Interviewer: The target is a bacterial universal stress protein: MVKYTHILVASDFTDNSGMVIKKAEELAKQMGSHLSLLHVVEPLPGYGYAFVGSAEIELQLVEEAKRQLAKLGKQLNVKDNDQYVEVGPTKIEITRVAEEIGADLIIVGSHGRHGLSNLLGSTANAVIHNADCDVLTVRLKDKI

The starting nanobody, numbered sequentially along its chain, is: EVQLVESGGGLVQAGGSLRLSCVASGINSNLDFAAWYRQPPGNERDWVATIQYIIKAYADSVKGRFTVSRDNAKNTLYLQMNSLEPEDTATYYCWDEEAKIWGQGTLVTVSS

Backbone model:
């Protein structure tokens, strides 16, 4: 009845990201959906004491993210052109990329990178409120 | 409130090794997105290494010698420093991206 044609899954490469990715793969197979992968790099700013060329940090982080995402893409049979590495605030870049590529479902983890006291992480919460498409938050199982 | 406390600095001879630790205390800090910087005597604070979960980046001057890592259970960021050179002499600072805070620093002195 409900059918998604293009699923965007965001991976933060945490131990819990495997559960998020598995859910996305299962849904894409069941519905025959196109699957795209996203990782967002958030470079660390220097506060007045570090005159680091942000380009050098950004280049290394992006290249490492591409390598990690390519491993995941090979595992999921997702082509390089359907893999996205973006630089910026994660909560903004997820919704921006989803809109740009025409995704009709976004899949994220419920706890984000904090994974703690709040039931819904700040990234997942922001994506739910700002996305123009459906959002699936994957609940992390830590007590089974 | 969040605090970062660096430790593990000291005097070491060239070619030696040290492991620095940065322990985060307080709510909402886990050092998943974090960095090490260093400030040589009389100079500005320079970037050393960055970690974002499993993704790591290093300044050219430390690649192959330094390794950044994190112990999630202990809420601790590490910097393993091998093959130390006198040019590595500095106060080393931990930075938490999410909390937007610095630690107080730990002094490393590498003797010739």
């Amino acid at each position: 009845m409900v059918k998604y044609t293009h699923i965007l899954v965001a991976s933060d490469f945490t131990d819990n990201s495997g559960m998020v990715i598995k859910k996305a793969e299962e849904l894409a197979k069941q519905m025959g959906s196109h699957l795209s992968l996203l990782h967002v790099v958030e470079p660390l700013p220097g506060y007045g004491y570090a005159f680091v060329g942000s380009a050098e940090i950004e280049l290394q982080l992006v290249e490492e993210a591409k390598r990690q995402l390519a491993k995941l893409g090979k595992q999921l049979n997702v082509k390089d052109n359907d893999q996205y590495v973006e630089v910026g605030p994660t909560k903004i870049e997820i919704t921006r990329v989803a809109e740009e590529i025409g995704a009709d479902l976004i899949i994220v983890g419920s706890h984000g990178r904090h994974g703690l006291s709040n039931l819904l992480g700040s990234t997942a919460n922001a994506v739910i409120h700002n996305a123009d498409c459906d959002v699936l938050t994957v609940r992390l199982k830590d007590k089974i | 409130e969040v605090q970062l406390v660096e430790s593990g600095g000291g005097l070491v001879q060239a070619g030696g090794s040290l492991r620095l630790s940065c322990v985060a205390s307080g709510i909402n800090s886990n050092l998943d997105f974090a960095a090490w910087y260093r400030q040589p005597p009389g100079n500005e604070r320079d970037w050393v290494a960055t970690i974002q979960y499993i993704i790591k980046a290093y300044a050219d001057s430390v690649k192959g010698r330094f390794t950044v890592s994190r112990d999630n259970a202990k809420n601790t960021l590490y910097l393993q420093m091998n093959s130390l050179e006198p040019e590595d002499t500095a106060t080393y600072y931990c930075w938490d991206e999410e909390a937007k805070i610095w630690g107080q620093g730990t002094l490393v002195t590498v003797s010739s």

Designer: The structures and changes in binding described here are all computed, not measured.

Interviewer: The first candidate has A to G at position 57 and Y to F at position 58, in CDR2. Binder A57 rests on target Q60 and L61, and Y58's backbone hydrogen-bonds to that Q60. Bad news for binding?

Designer: Yes, predicted binding suffers, so the parent stays. F58 keeps the bond, but G57 only grazes its partners, and several contacts with target R113 disappear. Losing the methyl may loosen the fit, though this pair cannot separate the edits.

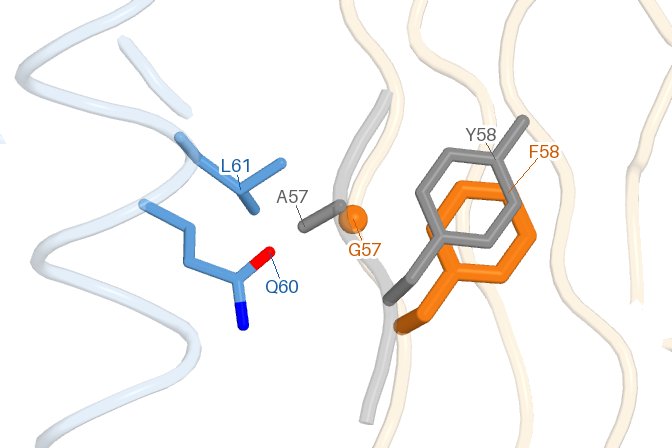
A to G at position 57 and Y to F at position 58, old side chains gray and new orange, with target Q60 and L61 in blue. Dashes in these pictures mark polar contacts in a single prediction; a bond that most other predictions lack is treated as absent in the text.

Interviewer: Binder I55 nestles among target F13, H39, L61, E64 and A65, while W95 in CDR3 meets target Y47. Could I to T at position 55 with W to Y at position 95 weaken the interaction?

Designer: Yes, it is predicted to, and both are dropped. The pose shifts, T55 keeps only F13, E64 and A65, and Y95 finds no steady partner. A hydroxyl in a greasy pocket or the smaller ring could be responsible.

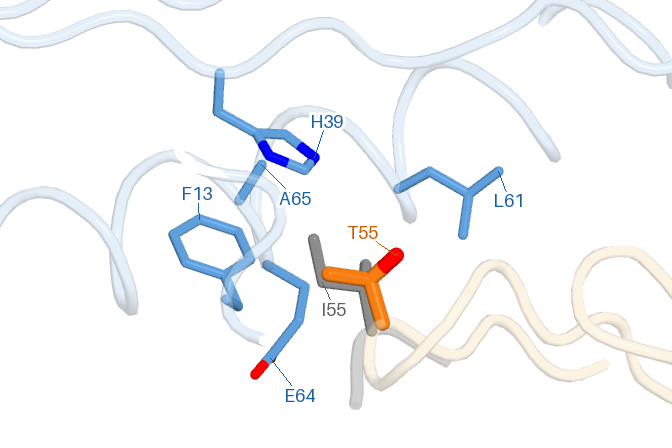
I to T at position 55, with target F13, H39, L61, E64 and A65.

Interviewer: Binder I54 touches target F13 and Q68. Before I order I to F at position 54, does it hurt?

Designer: Yes, modelled binding falls, so I54 stays. F54 touches target F13 and T14, while binder N30 and E98 lose contacts with target R113. The bulky ring may nudge the neighbouring loops.

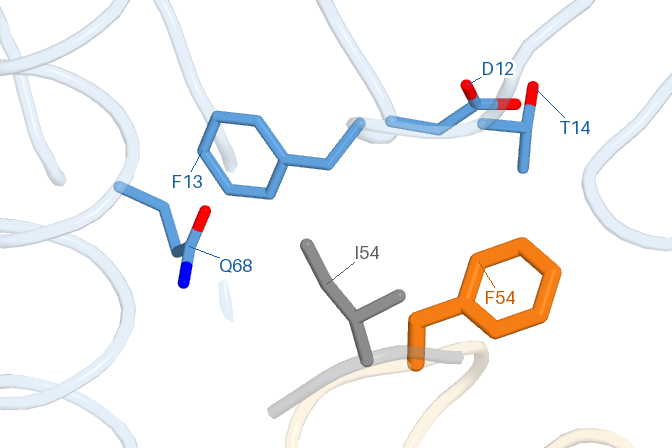
I to F at position 54, with target F13, T14 and Q68.

Interviewer: What happens with Y to F at position 58 alone, where the backbone bonds to target Q60?

Designer: Predicted binding stays about level, and the parent stands. The bond survives, as it needs no side-chain hydroxyl. That points to G57 as the first candidate's likely problem.

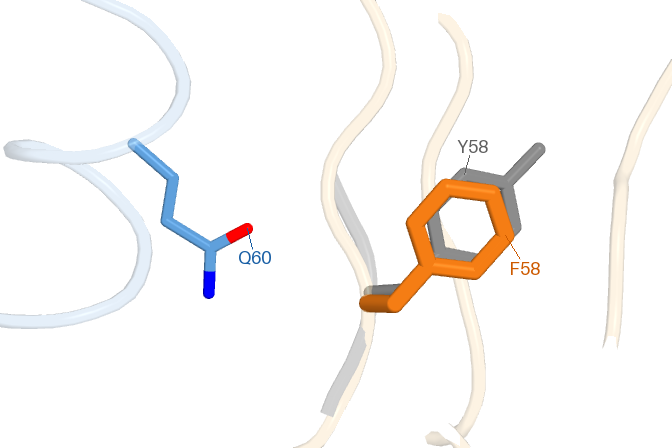
Y to F at position 58, with target Q60.

Interviewer: Is A to P at position 57, against target Q60 and L61, worse than the parent?

Designer: Yes, far worse in the prediction, and it is discarded. No reliable bound arrangement emerges. Proline removes a backbone NH and restricts the chain, which may distort this stretch.

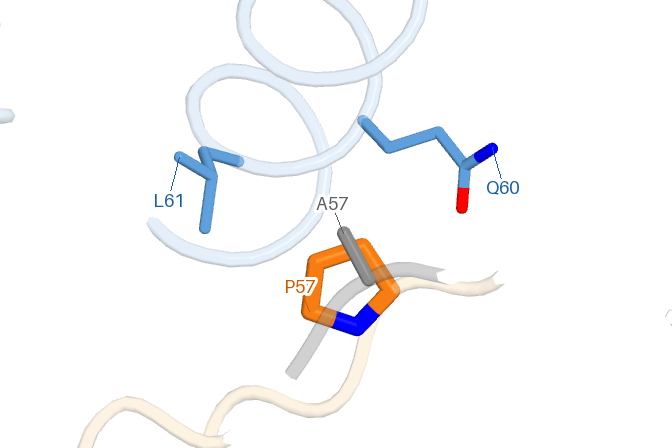
A to P at position 57, with target Q60 and L61.

Interviewer: Back to binder I55, among target F13, H39, L61, E64 and A65. Is I to L at position 55 bad news?

Designer: No, good news: predicted binding rises, making this the parent. L55 touches F13, E64 and A65, just as threonine does, so the contacts don't explain the gain. Leucine's nonpolar shape may simply fit more comfortably.

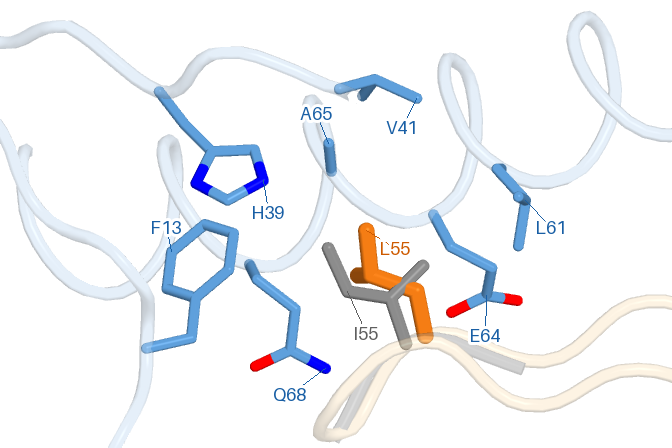
I to L at position 55, with target F13, H39, L61, E64 and A65.

Interviewer: Binder S29 in CDR1 has no steady partner. Could S to Y at position 29 weaken binding?

Designer: Unlikely; it is expected to stay similar, so S29 remains. The tyrosine reaches target R113 and H114, but contact with that loop apparently adds little here.

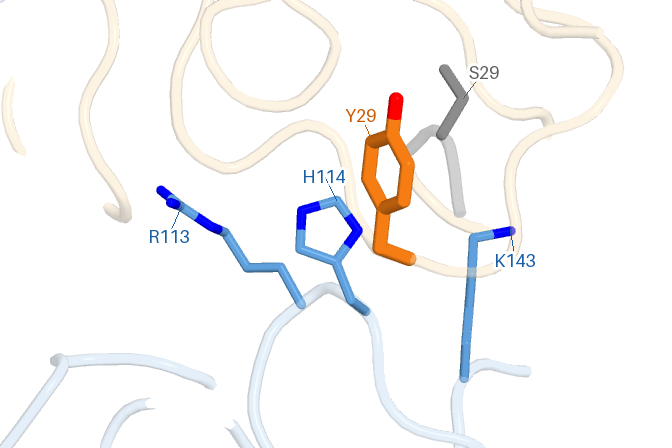
S to Y at position 29, with target R113 and H114 and the old binder laid onto the new pose.

Interviewer: Binder A35 in CDR1 makes no lasting contact, while L55 meets target F13, E64 and A65. Does A to P at position 35 with L to G at position 55 hurt?

Designer: Yes, computed binding suffers badly, and neither is kept. P35 still has no partner, and G55 merely brushes target L61 and E64. An emptied pocket, a fold strained by proline, or both could explain it.

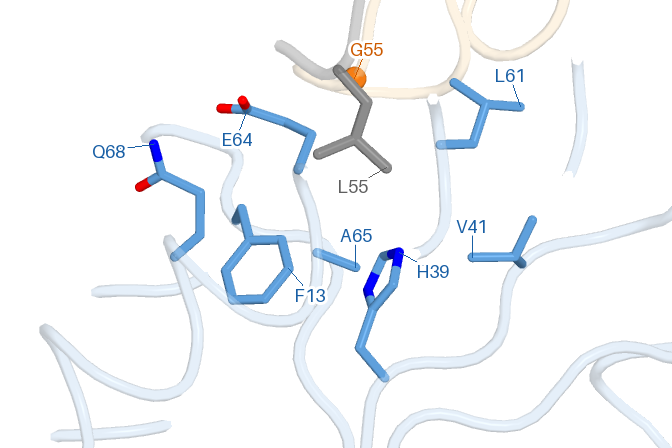
L to G at position 55, with target F13, L61, E64 and A65.

Interviewer: In CDR2, T50 touches target I57, and binder A57 now touches target I57, Q60 and L61. What happens with T to V at position 50 and A to Q at position 57?

Designer: Predicted binding drops sharply, so the parent stays. There is no trustworthy pose to inspect. Glutamine may be too long to sit against the target helix, but valine could also contribute.

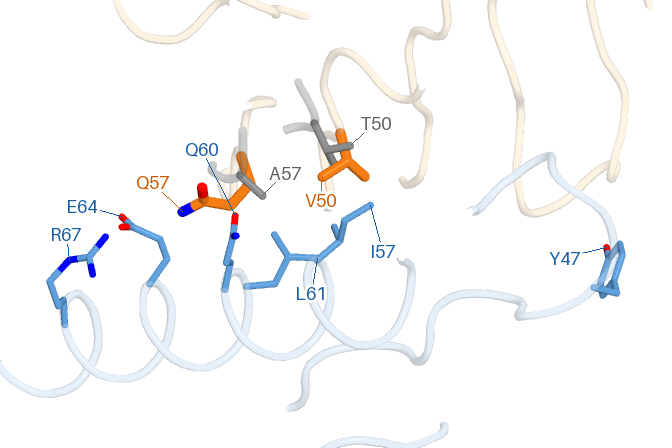
T to V at position 50 and A to Q at position 57, with target I57, Q60 and L61.

Interviewer: Binder K56 skims target Q60, L61 and E64, and E97 in CDR3 skims target P45, G46 and Y47. Is K to P at position 56 with E to F at position 97 worse than the parent?

Designer: No, it is predicted to be better, and both carry forward. P56 settles against target E64, and F97 against target L44 and P45. Proline may steady CDR2, and a nonpolar residue may suit that patch better than an acid, but neither edit is isolated.

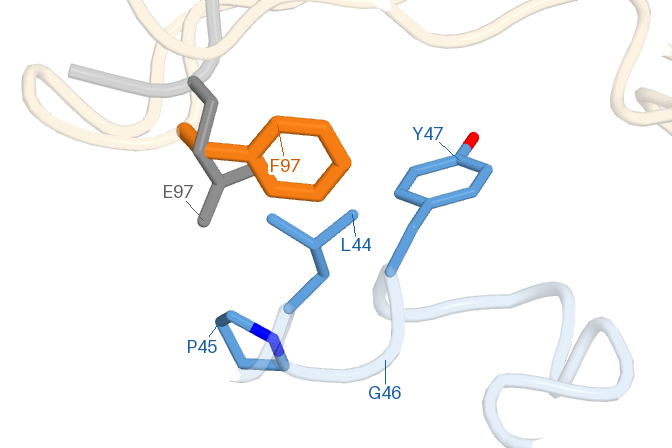
E to F at position 97, with target L44, P45, G46 and Y47.

Interviewer: Binder T50 still meets target I57, and binder A57 meets target I57, Q60 and L61. Is T to V at position 50 with A to Y at position 57 bad news?

Designer: Yes, modelled binding suffers greatly, and both are dropped. Again no dependable pose appears. Crowding at binder position 57 is plausible, though both such pairs share the valine.

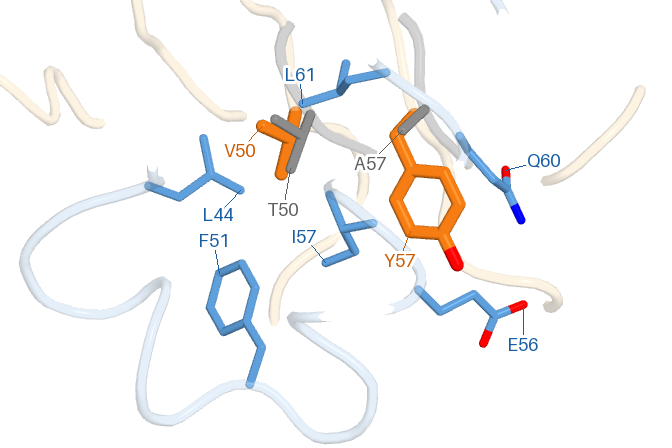
T to V at position 50 and A to Y at position 57, with target I57, Q60 and L61.

Interviewer: Binder Q52 bonds to target E42's backbone and touches E42 and L61; binder Y53 covers target D12, T14 and R113. Could Q to E at position 52 with Y to N at position 53 weaken things?

Designer: Unlikely; predicted binding is similar, and the parent stands. E52 preserves glutamine's contacts, while N53 keeps only T14, suggesting the large ring is dispensable.

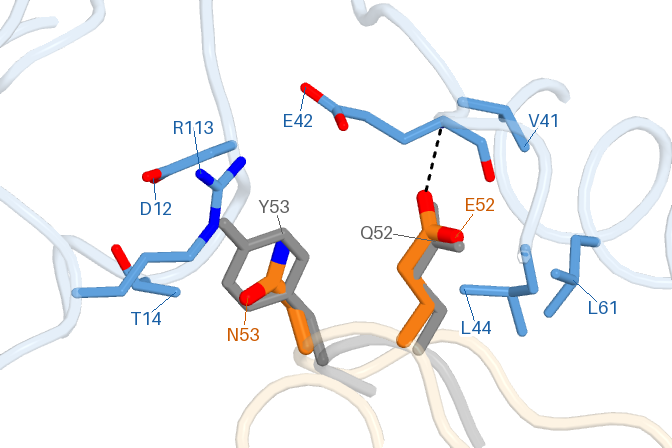
Q to E at position 52 and Y to N at position 53, with target T14, E42 and L61.

Interviewer: Binder D32 in CDR1 forms a salt bridge with target R113, and binder T50 touches target I57. Before I order D to Y at position 32 with T to V at position 50, do they hurt?

Designer: No, they are predicted to help, and both join the parent. Y32 lies against target T14 and R113, V50 keeps I57, and binder W47 gains a bond to target V52's backbone. A ring can lie along arginine, and valine suits a hydrophobic neighbour, so either could contribute. Valine's tolerance here suggests that the larger residues at binder position 57 cause those earlier losses.

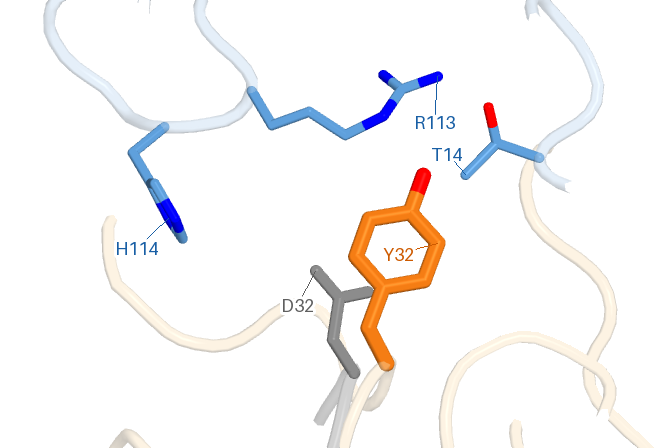
D to Y at position 32, with target T14, R113 and H114.

Interviewer: Binder N30 in CDR1 now just brushes target H114. What happens with N to E at position 30?

Designer: Computed binding hardly moves, so N30 stays. E30 makes fuller contact with H114, while binder W47 loses its new bond, possibly offsetting any benefit.

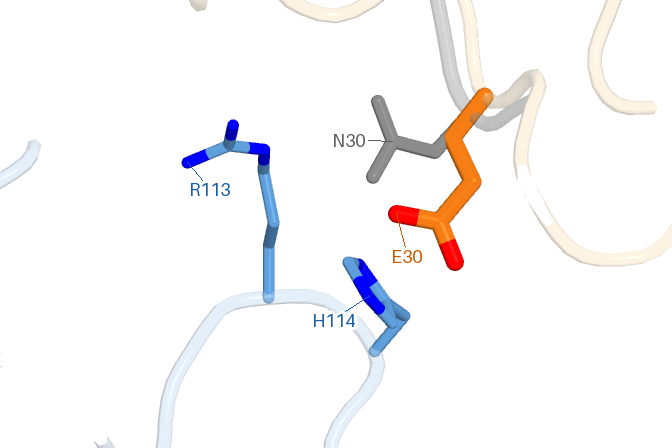
N to E at position 30, with target R113 and H114.

Interviewer: Is I to L at position 54, against target F13 and Q68, worse than the parent?

Designer: No, it is predicted to be about equivalent, and I54 remains. L54 keeps F13 and loses Q68. Phenylalanine loses Q68 too, so its penalty more likely comes from bulk or shape.

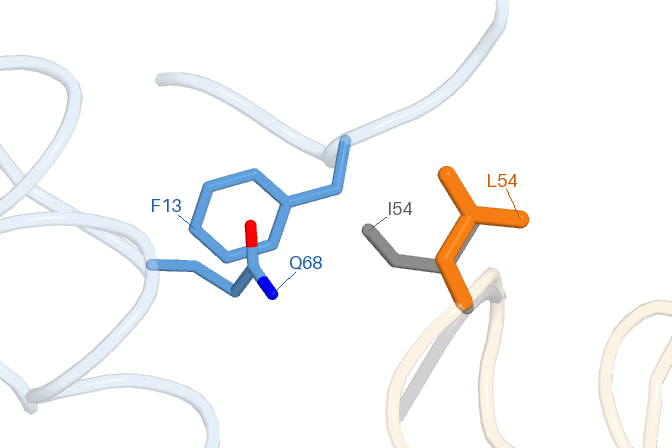
I to L at position 54, with target F13 and Q68.

Interviewer: Binder Y53 now lies against target D12, T14 and H39. Is Y to V at position 53 bad news?

Designer: No, predicted binding rises, and this becomes the parent. V53 touches target F13 and T14, and binder F33 trades target E42 for P43. A compact hydrophobic group may fit beside F13 better than either tyrosine or polar asparagine.

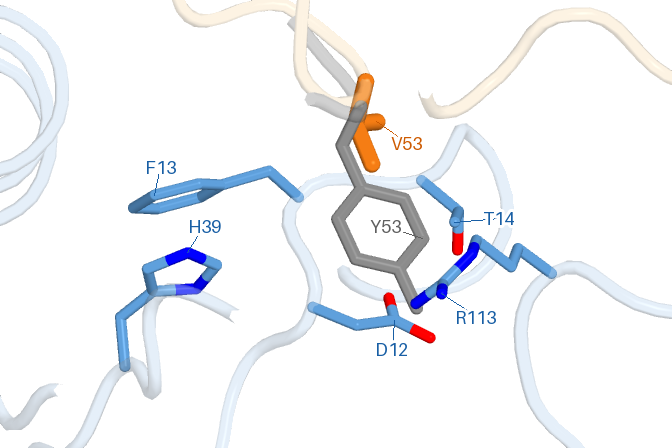
Y to V at position 53, with target D12, F13, T14 and H39.

Interviewer: Binder F97 rests on target L44 and P45. Could F to L at position 97 weaken the interaction?

Designer: Unlikely; it is expected to stay similar, and F97 is retained. L97 only grazes target L44 and Y47, so the ring's close contact seems unnecessary. The earlier gain may owe more to removing the acid or to binder P56.

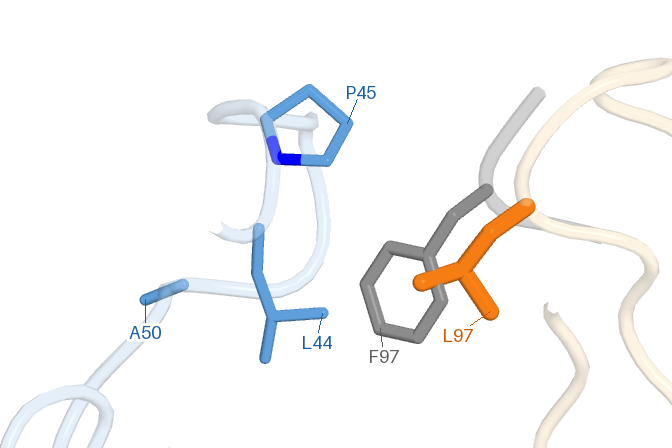
F to L at position 97, with target L44, P45 and A50.

Interviewer: Which candidate is best overall?

Designer: The one carrying Y32, V50, V53, L55, P56 and F97. It has a confidently modelled interface and is predicted to bind far better than the start: EVQLVESGGGLVQAGGSLRLSCVASGINSNLYFAAWYRQPPGNERDWVAVIQVILPAYADSVKGRFTVSRDNAKNTLYLQMNSLEPEDTATYYCWDFEAKIWGQGTLVTVSS

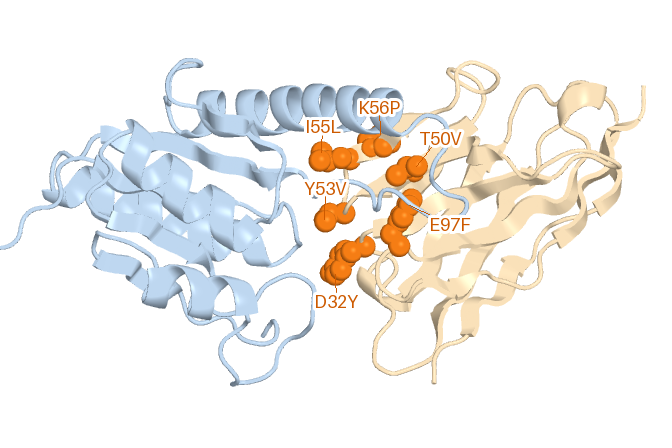
The final complex, target pale blue and binder pale orange, with side chains that differ from the start as orange spheres.

Interviewer: So what does this target want from a binder?

Designer: The predictions favor a largely hydrophobic CDR2. Aliphatic side chains at binder positions 53, 54 and 55 gather around target F13, while binder V50, P56 and a small A57 follow the target helix from I57 to E64. Binder positions 52 and 58 supply hydrogen bonds involving backbone atoms, and tolerate similar replacements.

Around that core, the favored design sets binder Y32 and acidic E98 against target R113, and a nonpolar residue at binder position 97 near target L44. Extra contact with target H114 from binder positions 29 or 30 brings no clear predicted gain.

On the binder, the predictions argue against phenylalanine at 54 and proline at 57. With less certainty, because the edits come in pairs, they also discourage glycine or large side chains at 57, and glycine or threonine at 55.